Biochemist: The site offers acidic side chains, leucines and an exposed phenylalanine, spread over helices and loops. How does a nanobody satisfy the charges while covering the greasy parts? The target is a CdiI immunity protein domain-containing protein from Arthrobacter.

Target sequence: MQFETAYTAMTTSFLTLREVHLHYLNSGGSFDELEVDAYLHGLAPLPREERNCLAQALNELLDDLLAAGLPACAARATYSGSFPADGDQGVGRVDATVAGGTVLG

Starting nanobody: QVQLVESGGGLVQPGGSLRLSCAASGFIFRILAMGWYRQAPGKQRELVARFINYRPAEYADSVKGRFTISGDNAKNTVYLQMNSLKPEDTAVYYCNAKIRRSGGPSGIYDYWGQGTQVTVSS

Backbone model:
Amino acid sequence: MQFETAYTAMTTSFLTLREVHLHYLNSGGSFDELEVDAYLHGLAPLPREERNCLAQALNELLDDLLAAGLPACAARATYSGSFPADGDQGVGRVDATVAGGTVLG
Amino acid sequence: QVQLVESGGGLVQPGGSLRLSCAASGFIFRILAMGWYRQAPGKQRELVARFINYRPAEYADSVKGRFTISGDNAKNTVYLQMNSLKPEDTAVYYCNAKIRRSGGPSGIYDYWGQGTQVTVSS
């Protein structure tokens, strides 16, 4: 499940919910800390765009840790769905993200 | 603005003890690592002891059993208790922290204190 990879990235890297939620908001997320927490625990869904925004925010925070020489989860938060409509993958374009933190532009 | 302030250095005889303090202040969202490095004249700066986020404290082999790092998270402060001091411990001791700031550009930044001199001599 997508929420499980996000939860694992957060907890294994010792990121706090507070810092994850703040960066998610700064990246364009719109749900509050309680709603994001519920999603991360598998208690409530988020829309796909919000789940992917959160995954991207987490992967950027993992990159910050690595750049600082600090321990971070080896696995990335994952993304769900694909680019809009059909023909979404395999084309090499993307403002979409791939596993590993690339951001849809 | 983030600032690290060291104190507690000085002159001590071999076998003596000193306790260093380092307090971080300013716009701090979270401290992810904090500890002590030292530099003797003509040598490169070396790690002495540090905390990293939820890991056991790291120590240089040359100080294990003699030095103890401890912290007070509520005060953003670390301490270095230095026992059984030797002339070889003579150096400037620098506090270092890796900090996520509140406000300003995102990321994790290194901050250093100005250093405190420790001299171990008869």

Structural biologist: Every structure and outcome here comes from a prediction model, so the effects on binding are informed guesses, not measurements. Numbering runs sequentially along each chain, without an antibody scheme.

In the starting binder, CDR1's F29 lies against target R18, E19 and L22, while R30 pairs with E19. CDR2 touches target F14 and P71. In CDR3, K98 reaches target A68 and L70, R100 pairs with E19 and D64, and I108 rests on D64, L65 and A68.

Biochemist: What does G103P in CDR3 do?

Structural biologist: Predicted affinity is essentially unchanged. The glycine has no stable contact, whereas proline meets target L22. Binder P105 also reaches target H23, and the backbone of binder S106 hydrogen-bonds to target D64. These additions bring no clear benefit, so the starting design stays.

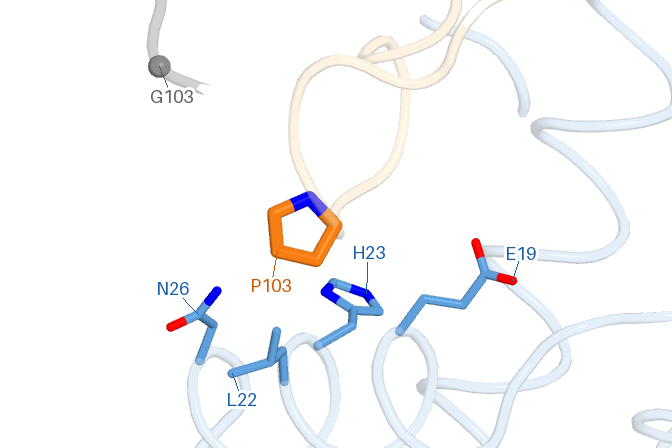
G103P near target E19, L22, H23 and N26, with the old binder laid onto the new pose, the old side chain gray, the new one orange and target residues blue. Only one of the repeated predictions is pictured each time, with dashes for its possible hydrogen bonds; the discussion ignores those that don't recur across predictions.

Biochemist: And K98W, at the base of CDR3?

Structural biologist: It is predicted to impair binding severely. Lysine hydrogen-bonds to the backbone of target A68 and lies along L70. With tryptophan, no reliable complex emerges. A rigid, bulky ring probably cannot reproduce that slender reach, and lysine stays.

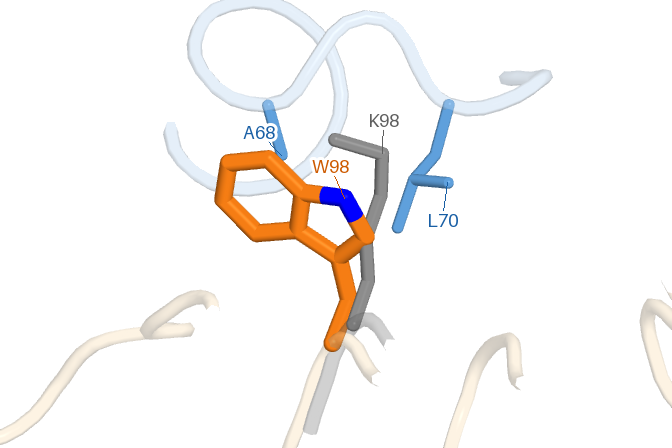
K98W beside target A68 and L70.

Biochemist: What about R30G in CDR1, with I52P and Y54F in CDR2?

Structural biologist: The set underperforms badly in silico and is dropped. R30 normally forms a salt bridge with target E19, touches T16 and hydrogen-bonds to the F14 backbone. Binder I52 covers target P71, and Y54 covers F14. The variant has no dependable placement, and the blame cannot be divided among its changes.

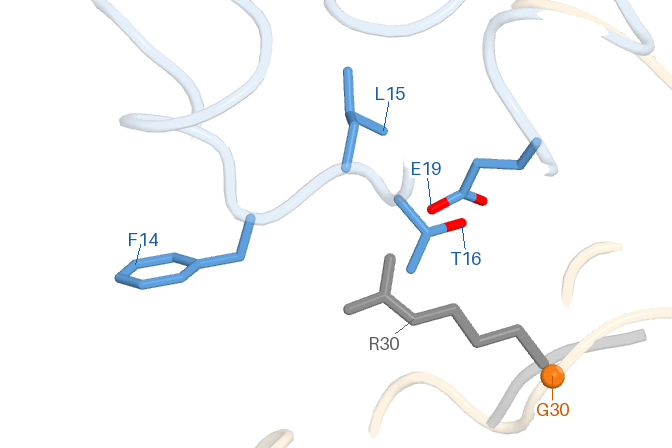
R30G near target F14, L15, T16 and E19, with the variant laid onto the earlier design's pose.

Biochemist: Suppose R30G comes with A33V in CDR1 and R55G in CDR2.

Structural biologist: Predicted affinity decreases sharply, with no trustworthy pose, so these are not kept. Binder A33 only grazes target L70, while R55 leans on P71. Removing the arginine that pairs with target E19 is a plausible cause, but this step does not isolate it.

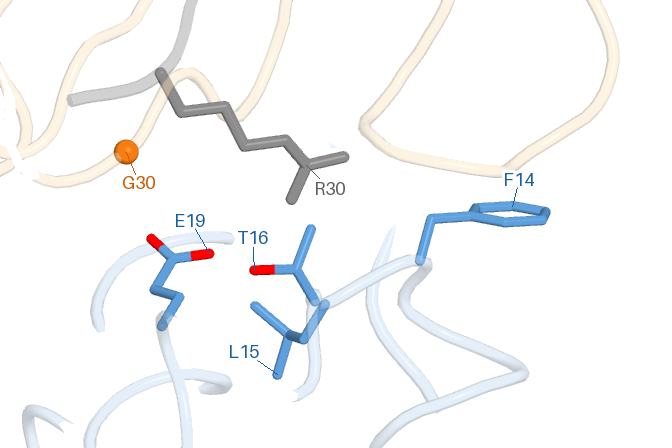
R30G with target F14, L15, T16 and E19.

Biochemist: How does P56I in CDR2 fare?

Structural biologist: It is predicted to improve binding and becomes the best design so far. Proline makes no lasting contact, but isoleucine sits against target F14, a natural partner for a branched hydrocarbon.

The neighbours rearrange too. Binder N53 joins F14, R55 moves there from target P71, and Y54 lets go of F14. Binder R50 gains a hydrogen bond to the target's G69 backbone. The benefit may come from both the new side chain and a loop freed of proline.

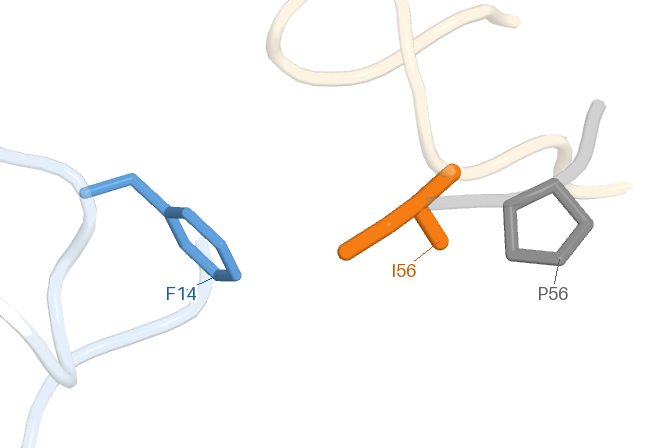
P56I beside target F14.

Biochemist: From there, what happens with F29I, R30S and I56W?

Structural biologist: Together they are predicted to diminish binding greatly, and the model cannot place the binder reliably. They replace the ring against target R18 and E19, the arginine paired with E19, and the isoleucine on F14. Serine lacks the reach and charge, and tryptophan may be too large, but neither idea is tested alone. The P56I design stays.

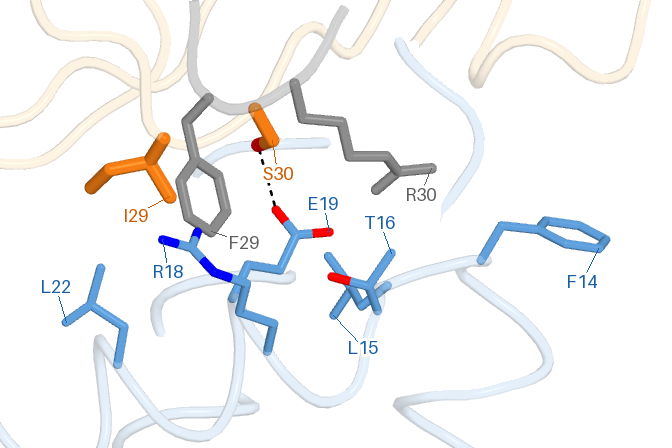
R30S and F29I near target F14, L15, T16, R18, E19 and L22.

Biochemist: What of R100Q, in CDR3?

Structural biologist: Predicted affinity decreases steeply, so it is discarded. Arginine lies against target E19 and forms a salt bridge with it. Glutamine can donate hydrogen bonds but is shorter and neutral, and it yields no convincing pose. That suggests charge or reach matters here.

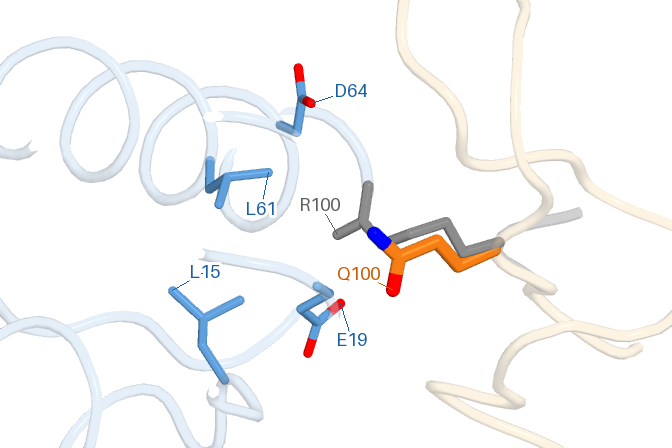
R100Q near target L15, E19, L61 and D64, with the variant laid onto the earlier design's pose.

Biochemist: And R30G, R55G and I56G together?

Structural biologist: That variant underperforms heavily in silico and is set aside. All three original residues touch target F14, R30 by way of its backbone, and R30 also pairs with E19. No credible complex remains. Glycines remove those side chains and may loosen the loops, though their separate costs are unknown.

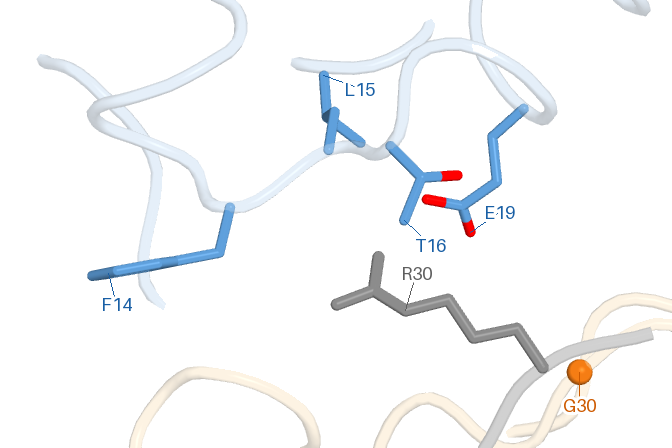
R30G alongside target F14, L15, T16 and E19.

Biochemist: What does the step to S106R in CDR3 bring?

Structural biologist: It is predicted to boost binding, giving a new best design so far. Serine has no persistent contact in the preceding design. Arginine extends to target H23 and D64 and forms a salt bridge with D64. A long, positive side chain appears to suit this acidic stretch of helix.

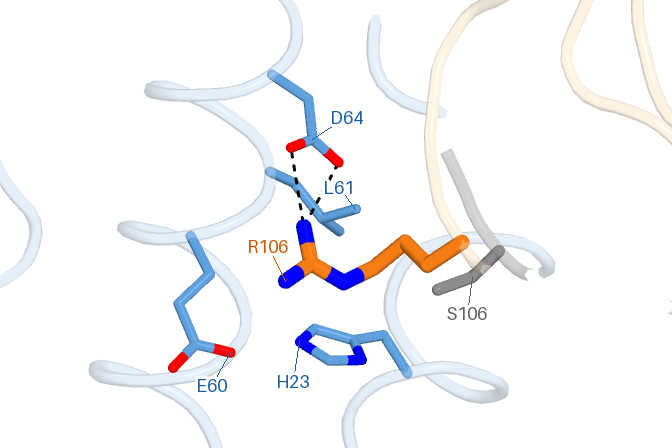
S106R with target H23, E60, L61 and D64.

Biochemist: Next door, what about G107S?

Structural biologist: Predicted affinity decreases, and glycine stays. It only brushes target D64, and serine holds no contact. Binder P105 gains target L22, but binder R100 loses a salt bridge to D64 that comes and goes between designs. Perhaps glycine permits a backbone shape that serine disfavors.

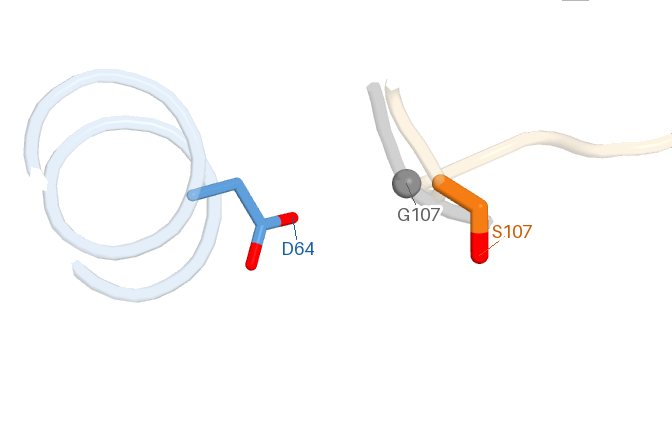
G107S near target D64.

Biochemist: How about F29G in CDR1 with G103P and P105D in CDR3?

Structural biologist: The combination outperforms the best design so far in silico, and all three changes carry forward. Position 29 gives up target R18, E19 and L22, while P103 now meets R18. Position 105 has no regular partner before or after. Binder K98 loses its packing against target A68, and R100 its bridge to D64.

These contacts do not readily explain the gain. Removing the ring may make room for CDR3, but no single change earns the credit, and G103P alone was neutral earlier.

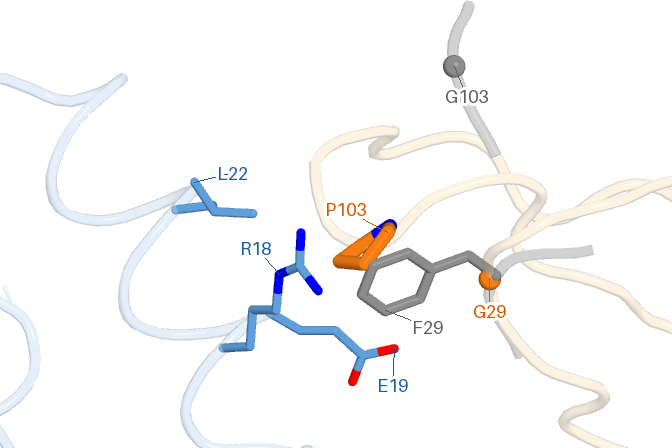
F29G and G103P near target R18, E19 and L22, with the old binder laid onto the new pose.

Biochemist: What if G104P follows in the same loop?

Structural biologist: It is predicted to impair binding substantially and is not kept. Glycine skims target L22 and N26, whereas proline keeps no contact. The binder shifts, and its P103 leaves target R18. Consecutive prolines may restrict the turn too much.

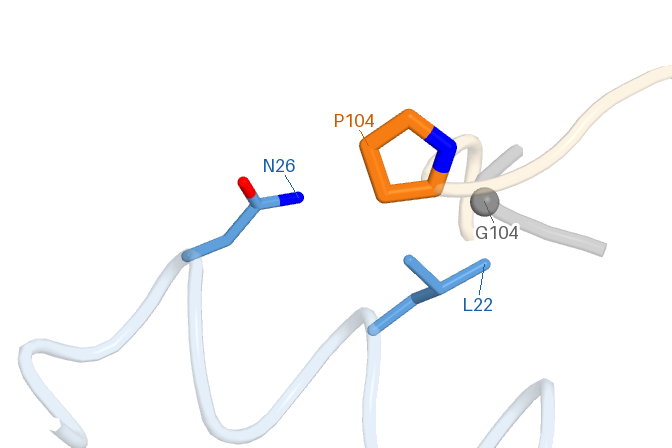
G104P near target L22 and N26.

Biochemist: And R30Y with P103D and G104T?

Structural biologist: Predicted affinity decreases by a wide margin, so none is retained. Tyrosine touches and hydrogen-bonds to target E19, but the salt bridge and the links to F14 and T16 disappear. D103 lacks proline's contact with target R18, and T104 just grazes L22.

The pose moves. Binder K98 regains packing on target A68, and R106 trades a hydrogen bond to H23 for packing on E60 and a bond to its backbone. Those gains apparently do not compensate.

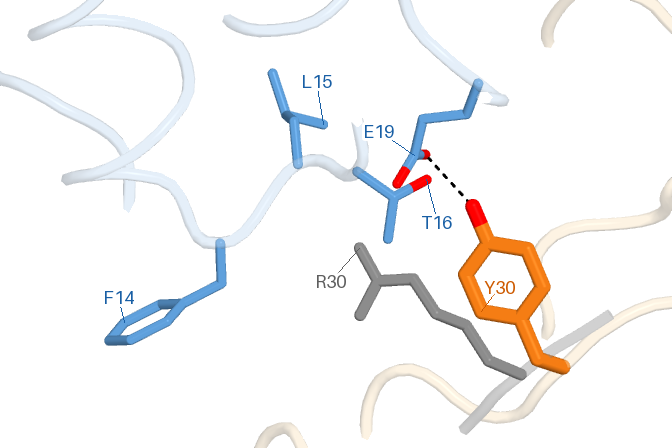
R30Y with target F14, L15, T16 and E19.

Biochemist: What does R100L do in CDR3?

Structural biologist: It underperforms markedly in silico, and arginine stays. Leucine still touches target E19 but cannot form the salt bridge. Binder P103 also loses target R18, and R106 loses a salt bridge to E60. With both glutamine and leucine falling short, this position likely needs a long, positive side chain.

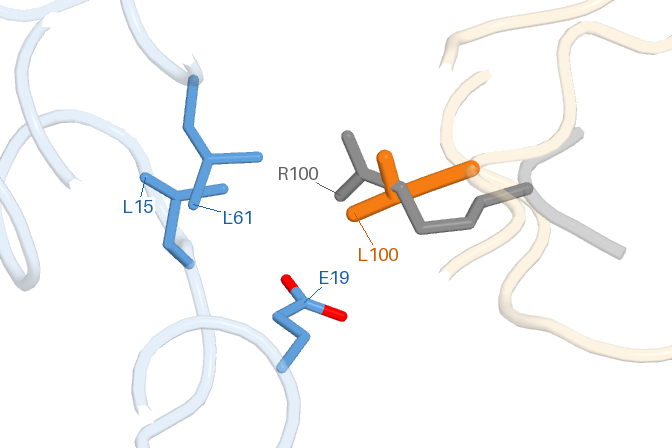
R100L near target L15, E19 and L61.

Biochemist: And R30Y by itself?

Structural biologist: Alone it is predicted to diminish binding strongly, and it is dropped. Tyrosine merely rests against target E19, without the salt bridge, the T16 contact or the F14 backbone bond. In CDR3, R100 loses packing on target E19, P103 leaves R18, and R106 loses its hydrogen bond to H23. This isolates position 30 and suggests its arginine steadies the wider interface.

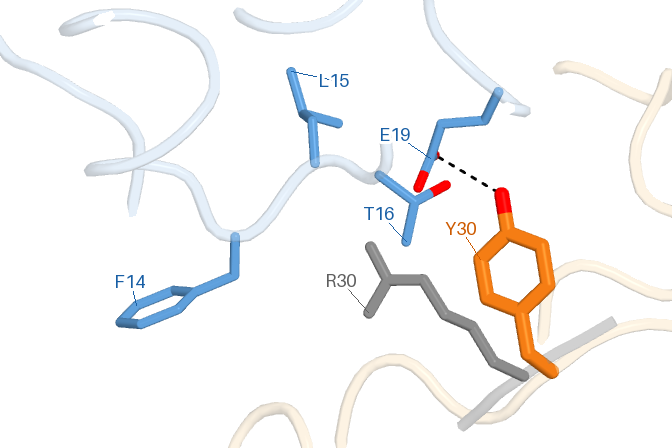
R30Y beside target F14, L15, T16 and E19.

Biochemist: How does Y109E in CDR3 compare?

Structural biologist: Predicted affinity holds about level, and tyrosine stays. Neither side chain engages the target consistently, which probably explains why such different chemistry is tolerated.

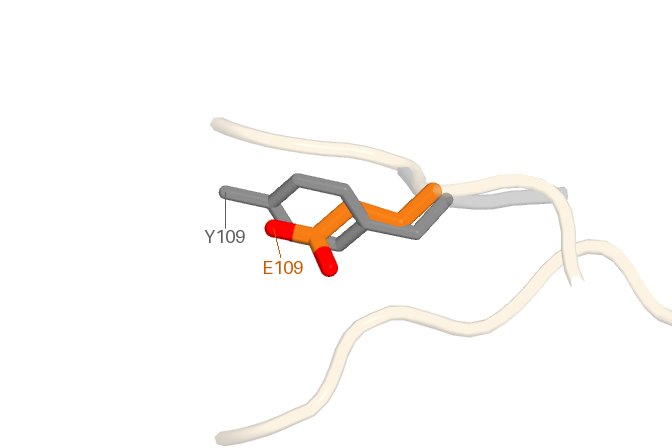
Y109E, with no target residue close enough to draw.

Biochemist: What about P103K?

Structural biologist: It is predicted to impair binding greatly, so proline stays. Proline sits against target R18, while lysine only skims L22. Glycine and proline did about equally well earlier, so the trouble may be a long, positive side chain near R18, more than the missing ring.

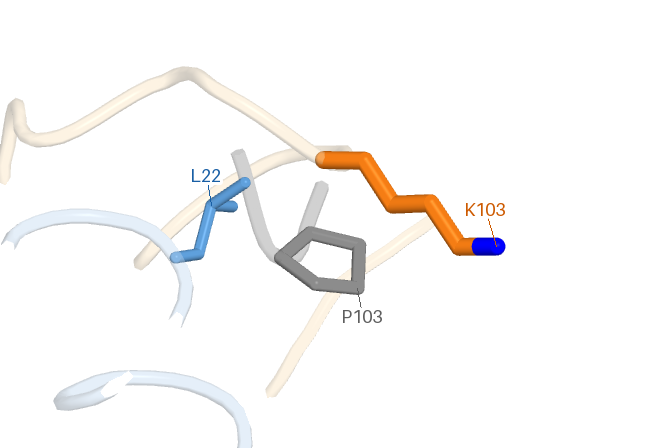
P103K near target L22, with the old binder laid onto the new pose.

Biochemist: Which design comes out best overall?

Structural biologist: The one carrying F29G, P56I, G103P, P105D and S106R. It far outperforms the start in silico, with a confidently predicted interface.

Final sequence: QVQLVESGGGLVQPGGSLRLSCAASGFIGRILAMGWYRQAPGKQRELVARFINYRIAEYADSVKGRFTISGDNAKNTVYLQMNSLKPEDTAVYYCNAKIRRSPGDRGIYDYWGQGTQVTVSS

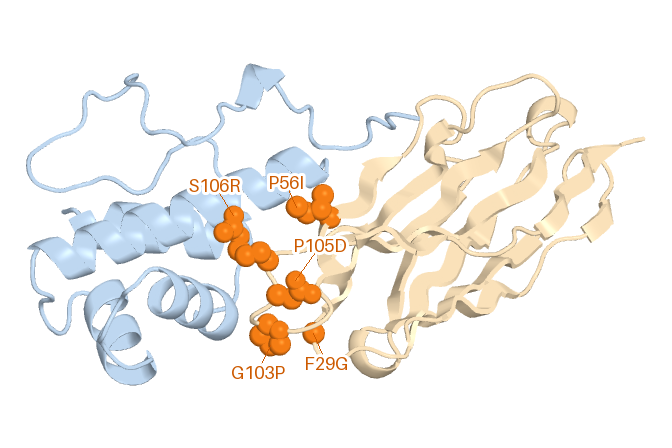
The final complex, with the target pale blue, the binder pale orange and side chains that differ from the start as orange spheres.

Biochemist: So what does this target want from a binder?

Structural biologist: The predictions favor long, positive side chains facing its acids: binder R30 and R100 at target E19, and R106 at E60 and D64, beside H23. They also favor K98, which reaches the target's A68 backbone, and an aliphatic residue at 56, joining N53 and R55 around target F14.

Binder L32 on target L70, I52 on P71, I108 on L65 and A68, and R50 at the G69 backbone complete the modelled interface, though none is tested alone.

In CDR3, the predictions favor a compact residue at 103 and glycines at 104 and 107, while 109 looks permissive. They argue against neutral replacements at 30 or 100, a bulky ring at 98, lysine at 103 and proline at 104.